Antibody Fv variants against a Bacteroidota NIL domain-containing protein

The starting design is an antibody Fv, a pair of heavy-chain and light-chain variable domains, and it has no well-defined position on its target, a NIL domain-containing protein from Bacteroidota. All structures and binding outcomes here are computational predictions, and none comes from an assay.

Target: MKLNLLSCDAQRPDRRAIANCIVAISSNISESLSNELTGILLEGDAVEIEIEDKDTASALRALRKLDIDYEIIE

Starting design: VH: QVQLVESGGGVVQPGRSLRLSCAASGFTFEYAIMHWVRQTPDRGLEWVAIIEDDGSEKFYADSVKGRFTISRDNYKNTLYLQMNSLRAEDTAVYFCARAADSERSRFNLKYWGQGTLVTVSS VL: DIQMTQSPSTLSASVGDRVTITCRASQSIYDNLAWYQQKPGKAPKLLIYKASRLYTGVPSRFSGSGSGTEFTLTISGLQPDDFVTYYCLQYNSPGTFGQGTKVEIK

A model of the two together, with the target as the first chain:
Amino acid sequence: MKLNLLSCDAQRPDRRAIANCIVAISSNISESLSNELTGILLEGDAVEIEIEDKDTASALRALRKLDIDYEIIE
Amino acid sequence: QVQLVESGGGVVQPGRSLRLSCAASGFTFEYAIMHWVRQTPDRGLEWVAIIEDDGSEKFYADSVKGRFTISRDNYKNTLYLQMNSLRAEDTAVYFCARAADSERSRFNLKYWGQGTLVTVSS
Amino acid sequence: DIQMTQSPSTLSASVGDRVTITCRASQSIYDNLAWYQQKPGKAPKLLIYKASRLYTGVPSRFSGSGSGTEFTLTISGLQPDDFVTYYCLQYNSPGTFGQGTKVEIK
Repeated sequence: MKLNLLSCDAQRPDRRAIANCIVAISSNISESLSNELTGILLEGDAVEIEIEDKDTASALRALRKLDIDYEIIE
Repeated sequence: QVQLVESGGGVVQPGRSLRLSCAASGFTFEYAIMHWVRQTPDRGLEWVAIIEDDGSEKFYADSVKGRFTISRDNYKNTLYLQMNSLRAEDTAVYFCARAADSERSRFNLKYWGQGTLVTVSS
Repeated sequence: DIQMTQSPSTLSASVGDRVTITCRASQSIYDNLAWYQQKPGKAPKLLIYKASRLYTGVPSRFSGSGSGTEFTLTISGLQPDDFVTYYCLQYNSPGTFGQGTKVEIK
């Protein structure tokens, strides 16, 4: 499943938690790449990630709890 | 494409009940936070109810609390509004809407249906 | 509940004009403010969220600004299709709509 991460709506985004979440839910994103994607997202640009289908509900809830707005791409 | 289609509106007498349905397609309904919003020409847009993606939490405007129940069936991709003890002031066009997916923005309404008219009159 | 005061109620303008619509919140909503466009007989459509972010597919003549309690929608170079009604929504839970602004042709 592909996701377009649109924004983080938190007033004080937890950059470390966001980067850790992206690594945890994506099997193909390194810690280094996740830190870069998190920076891009927090500057107001959308980023695309791929997550595994079998854990989709928990992944989406984790993103929601971090105040990340996303869009599912198919 | 995202589609939301409301149904179940009609003319009913005060004190009666109606059940509205909203059929969803073009997105993964079971992951979406859903709302009901109503509109009249003189009062404008009014938020009515919200339901979480799994149905675990529901919240209502004070004007409908205790009379209206929001529910969902994630197998049928359908949102419901059970409206009991209807009053004349409940006369409105009722929209279902899909929220933004972040917890902070869950009242930001990205997609709307076309609405269904409910008229409560003698 | 957070109250939203939207002004003006009605606005007369010509094609090509620049117009500004204002919403004021009774308490700080930070940047949790959306703008909607509604054509007669249709559902509202999202234009702007997070006070200033343009929603996908919305023309760049629409822009939003503000934070805290005061917010504006600006339409630069009005087009014929823009002579419709606009609403603000604060979404700092629960949601509250402004009363609407009808933009009419002069």

Residues are numbered sequentially along each chain, not by an antibody scheme. Each variant is built on and compared with the parent, the best design up to that point.

Heavy-chain S102P is predicted to diminish binding. Proline removes a hydroxyl and stiffens the CDR-H3 backbone, but neither design docks reliably, so no contact explains the decline.

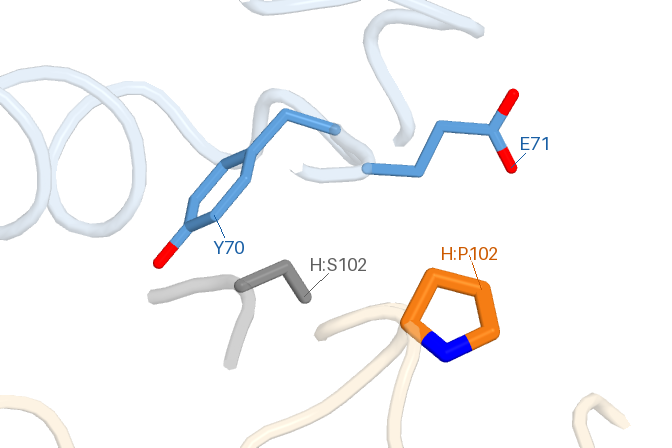
Heavy-chain S102P near target Y70 and E71, the old binder laid onto the new pose, with the old side chain gray, the new one orange and target residues blue. In every panel, a dashed line is a polar contact in that particular model; the description keeps to bonds found in a majority of the models.

The heavy-chain R104N+K110Y change seems to hurt. It replaces two positive CDR-H3 side chains with neutral ones. The placement stays uncertain, and the effects of the two cannot be separated.

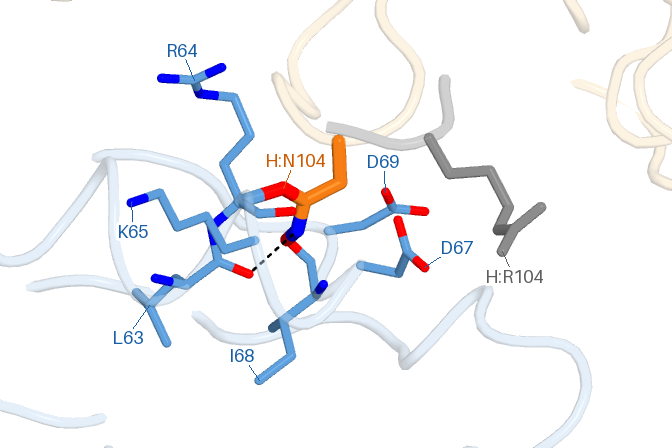
Heavy-chain R104N near target R64, K65, D67 and D69, the old binder laid onto the new pose.

The heavy-chain Y31P variant should bind less avidly than the parent. CDR-H1 gives up an aromatic surface and gains a backbone constraint, though without a settled complex either explanation is a guess.

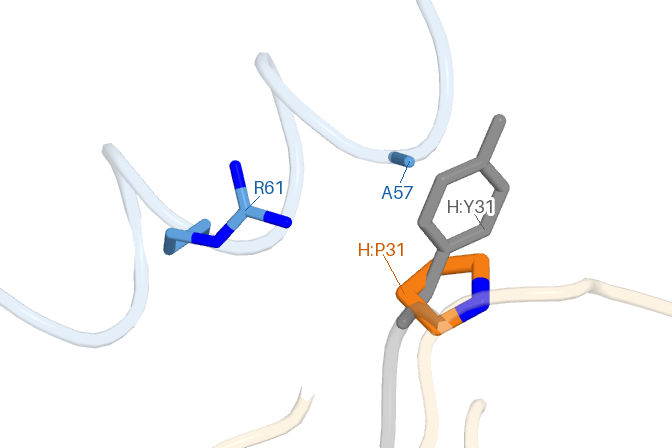
Heavy-chain Y31P near target A57 and R61, the old binder laid onto the new pose.

Heavy-chain S102N is predicted to be detrimental. Asparagine keeps this CDR-H3 position polar while adding some bulk, and the Fv still finds no definite site.

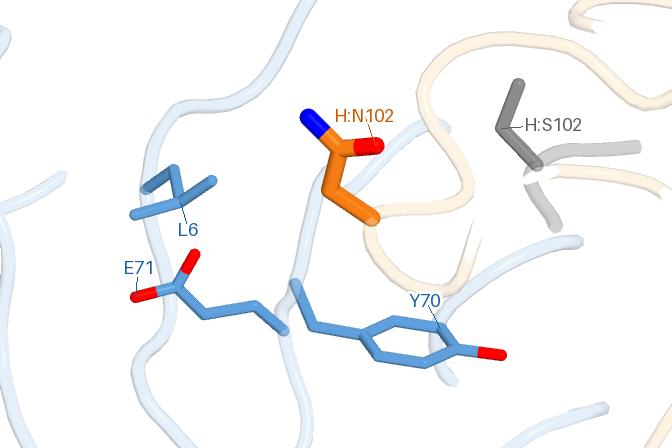
Heavy-chain S102N near target L6, Y70 and E71, the old binder laid onto the new pose.

Heavy-chain S102Y+S105E appears to impair modelled binding. Two small CDR-H3 serines become an aromatic ring and an acid, with no trustworthy contacts before or after.

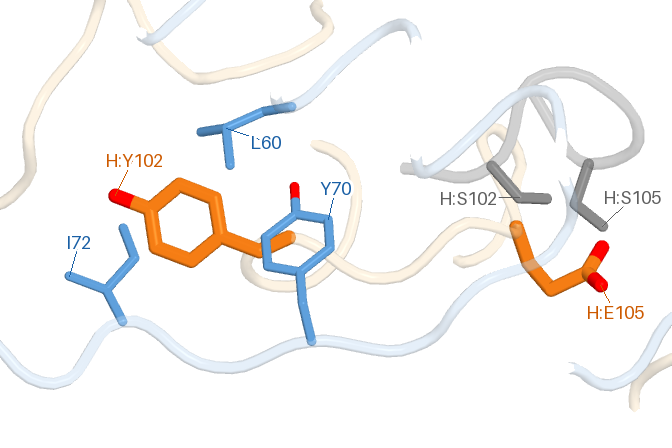
Heavy-chain S102Y+S105E near target L60, Y70 and I72, the old binder laid onto the new pose.

Following heavy-chain S105K+Y111H, the complex shows weaker predicted binding. CDR-H3 gains a positive charge and a smaller ring at its base, but the docking remains unresolved.

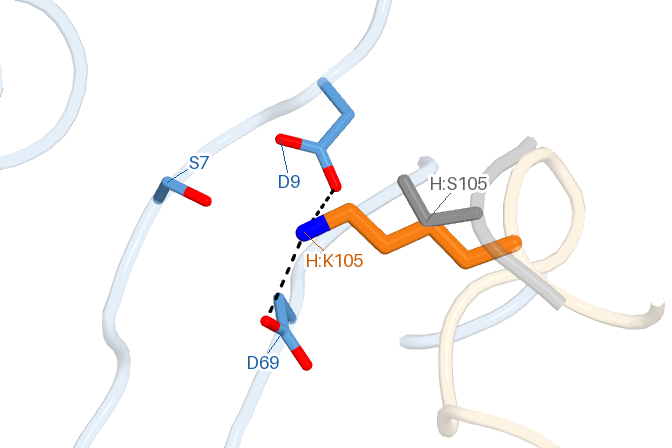
Heavy-chain S105K with target S7, D9 and D69.

With heavy-chain Y31W+S102D, computed binding is diminished. A larger ring in CDR-H1 and an acid in CDR-H3 also fail to fix an orientation, leaving the cause unclear. The starting design is still the parent.

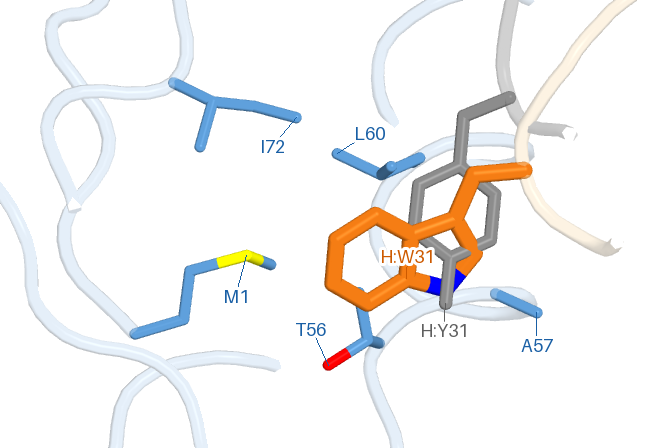
Heavy-chain Y31W with target M1, T56, A57, L60 and I72.

The heavy-chain T28Y change seems to help in the model. Where the threonine design has no dependable placement, the new CDR-H1 tyrosine rests against target I72 and E74, at the end of the last strand and just beyond. The broad ring may help the Fv settle, though this does not show that a ring is required. The variant becomes the parent.

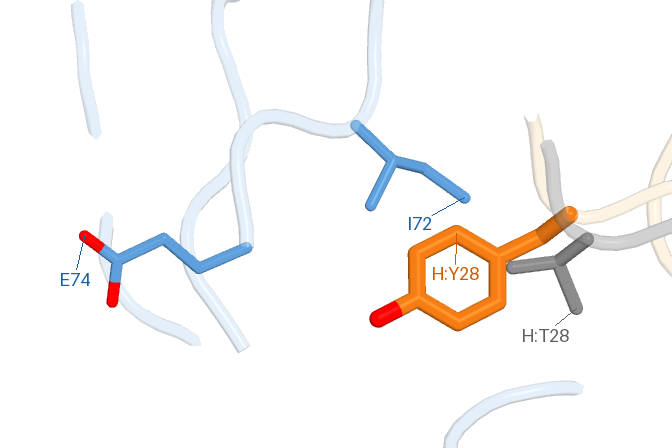
Heavy-chain T28Y with target I72 and E74.

The light-chain N32Y variant should bind far more avidly than the parent. The CDR-L1 asparagine makes no lasting contact. Tyrosine hydrogen-bonds to the backbone of target D9 and Q11, and both bonds to and lies against the Q11 side chain. Light-chain D31 also gains a hydrogen bond to target Q11, while heavy-chain R104 gives up its bond to the target D9 backbone and its contact with Q11. Tyrosine probably suits this target loop because it carries a hydroxyl far enough to reach exposed backbone groups. It is carried forward.

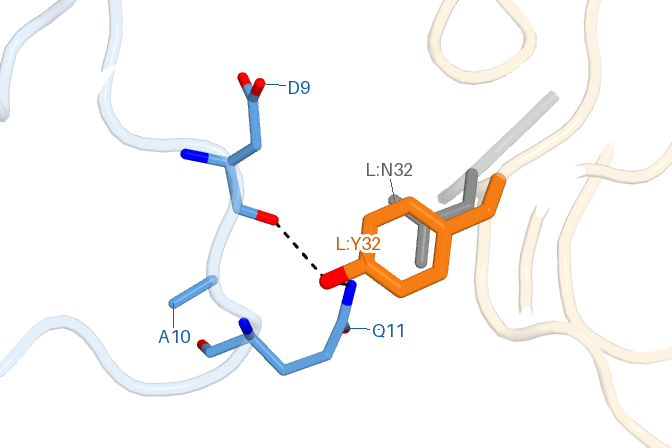
Light-chain N32Y with target D9, A10 and Q11.

Light-chain Y32I is predicted to be highly detrimental. Isoleucine is shorter, has no polar group and keeps none of the tyrosine's contacts. The bond from light-chain D31 to target Q11 goes too, as does heavy-chain I33's contact with target R64. New contacts from heavy-chain S102 to target D9 and from light-chain K50 to the target C8 backbone evidently do not compensate, and the tyrosine stays.

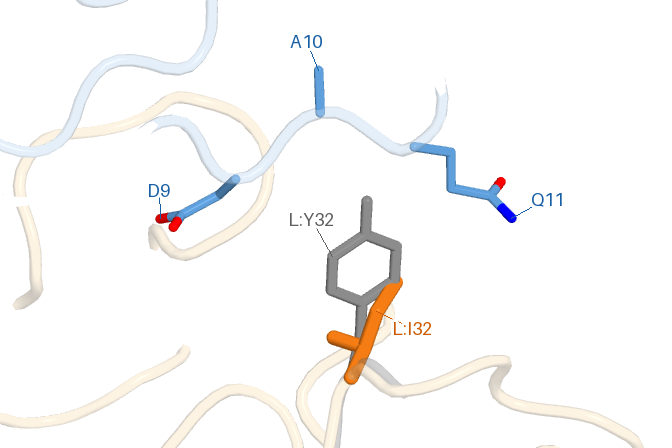
Light-chain Y32I with target D9, A10 and Q11.

Heavy-chain D101A+light-chain S93G appears to improve predicted binding. In CDR-H3, D101 touches target Y70 and makes backbone hydrogen bonds to target R64 and D69, but its negative charge sits close to that of D69. Alanine removes the repulsion, keeps the backbone bond to D69 and nestles against R64 and Y70. Heavy-chain R98 and K110 gain salt bridges to target E71, while heavy-chain Y31 and I33 lose contacts with target R64, and heavy-chain D54 stops pressing against target R61.

Light-chain position 93, in CDR-L3, has no persistent contact as either residue. Charge relief beside an acidic strand is a plausible explanation, but neither substitution is tested alone. Both enter the parent.

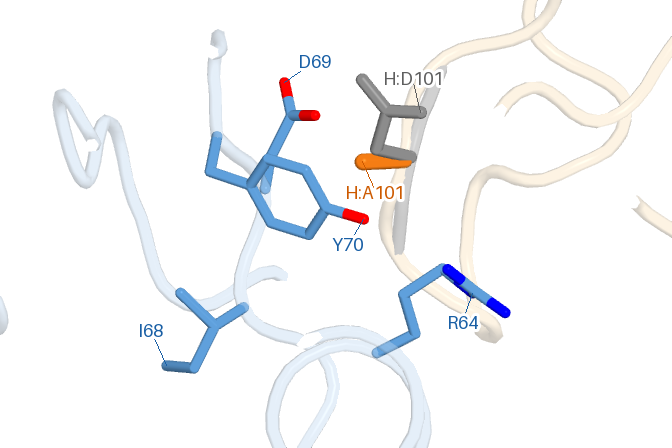
Heavy-chain D101A with target R64, I68, D69 and Y70.

Following light-chain Y32W, the complex shows impaired computed binding. Tryptophan only grazes target D9 and Q11, and the tyrosine's hydrogen bonds disappear. Light-chain D31 loses target Q11, and light-chain K50 and R53 lose their contact and salt bridge with target D9, although heavy-chain S102 picks up contact there. Taken with asparagine and isoleucine, this suggests that polarity, hydrophobicity or a ring alone is not enough, and that the placement of the hydroxyl matters. Tyrosine is retained.

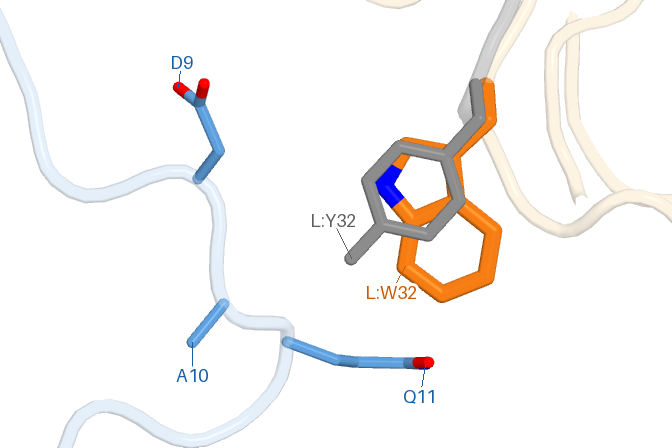
Light-chain Y32W with target D9, A10 and Q11.

With heavy-chain E52S, predicted binding is roughly preserved. Neither residue at this CDR-H2 position engages the target consistently, which probably explains why losing the charge matters little. The parent keeps E52.

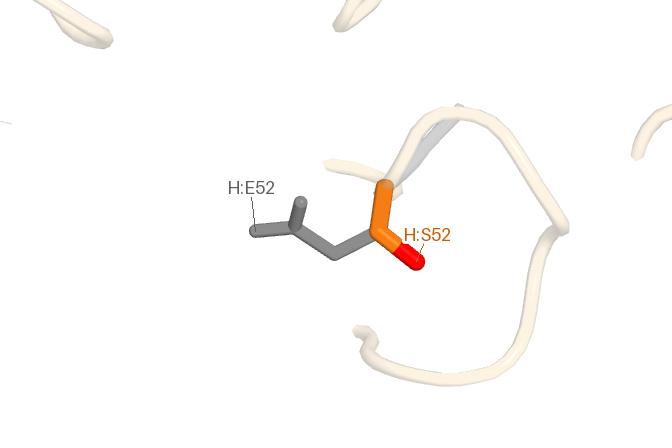
Heavy-chain E52S, with no target residue close enough to draw.

The light-chain Y30N change seems to do little to modelled binding. Both side chains lean on target Q11, so this CDR-L1 contact apparently needs no ring. The parent is unchanged.

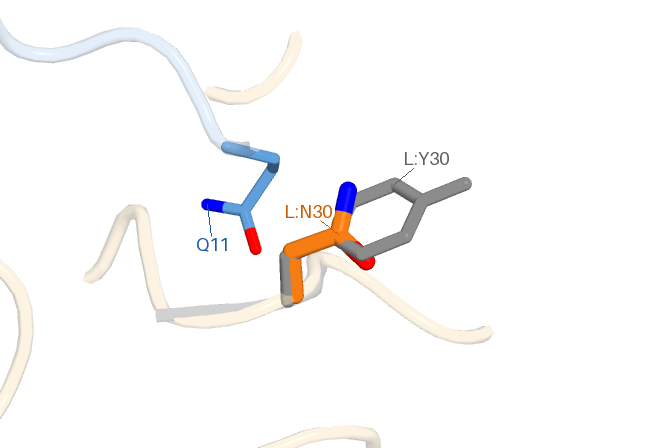
Light-chain Y30N with target Q11.

The heavy-chain S102W+Y111N variant should bind far less avidly than the parent. In the parent's CDR-H3, S102 hydrogen-bonds to target D9 and fits against target D67, I68 and D69, while Y111 just brushes target E71. With both replaced, the complex no longer has a reliable arrangement. Tryptophan may be too large for the serine's niche, but Y111N could also disturb the base of the loop. Neither is kept.

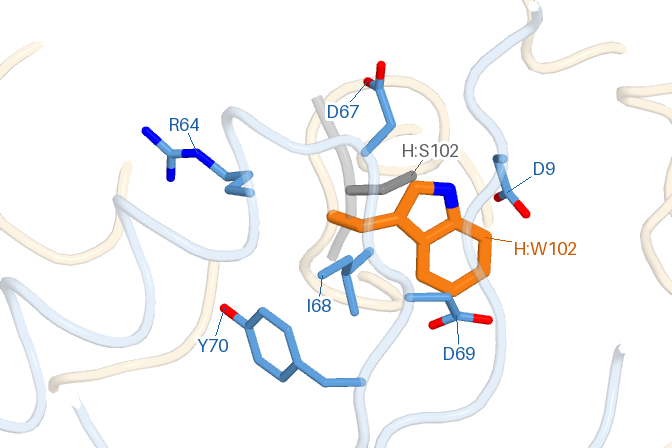
Heavy-chain S102W with target D9, R64 and D67 to Y70.

Heavy-chain Y28S is predicted to be about neutral. The tyrosine's packing against target M1, I72 and E74 gives way to a hydrogen bond from serine to E74. Despite the earlier gain over threonine, the ring seems dispensable in this more developed interface. The parent keeps Y28.

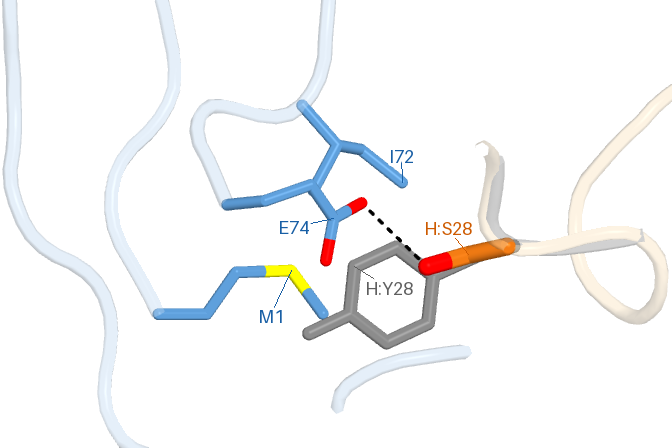
Heavy-chain Y28S with target M1, I72 and E74.

The best design overall carries heavy-chain T28Y+D101A and light-chain N32Y+S93G. It is predicted to bind far better than the start, through a confidently modelled interface.

Final design: VH: QVQLVESGGGVVQPGRSLRLSCAASGFYFEYAIMHWVRQTPDRGLEWVAIIEDDGSEKFYADSVKGRFTISRDNYKNTLYLQMNSLRAEDTAVYFCARAAASERSRFNLKYWGQGTLVTVSS VL: DIQMTQSPSTLSASVGDRVTITCRASQSIYDYLAWYQQKPGKAPKLLIYKASRLYTGVPSRFSGSGSGTEFTLTISGLQPDDFVTYYCLQYNGPGTFGQGTKVEIK

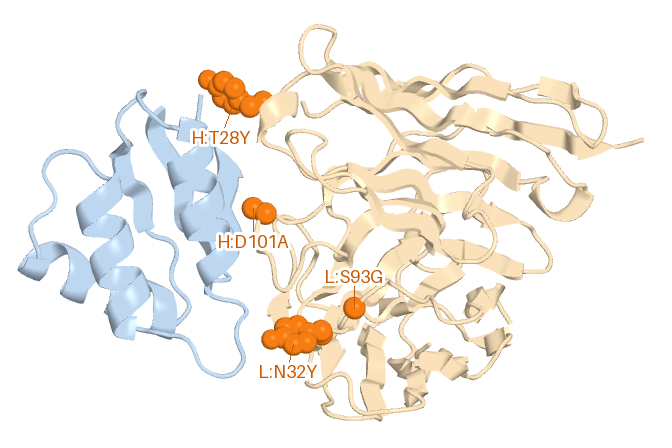
The whole final complex, with the target pale blue, the binder pale orange and side chains that differ from the start as orange spheres.

The predictions favor a binder that grips the target's D9 to Q11 loop while matching the charges on the neighbouring strand and helix. The clearest preference is tyrosine at light-chain 32, bonded to the loop backbone and supported by light-chain D31 at target Q11 and light-chain K50 and R53 at target D9. Asparagine, isoleucine and tryptophan all fare worse at position 32.

Along the target's D67 to E71 stretch, the favored design has small residues at heavy-chain 101 and 102, with positive heavy-chain R98 and K110 pairing with the acidic strand. An acid at 101 is probably best avoided, as is replacing S102, since every variant that does so fares worse, though mostly in uncertain poses or alongside another substitution. On the target helix, acidic heavy-chain D53 and D54 meet the R61 and R64 patch, and heavy-chain Y31 covers target T56, A57, L60 and I72, a role read mainly from the final model. There is more latitude at heavy-chain 28 and 52 and light-chain 30, where the smaller polar residues tried leave predicted binding about the same.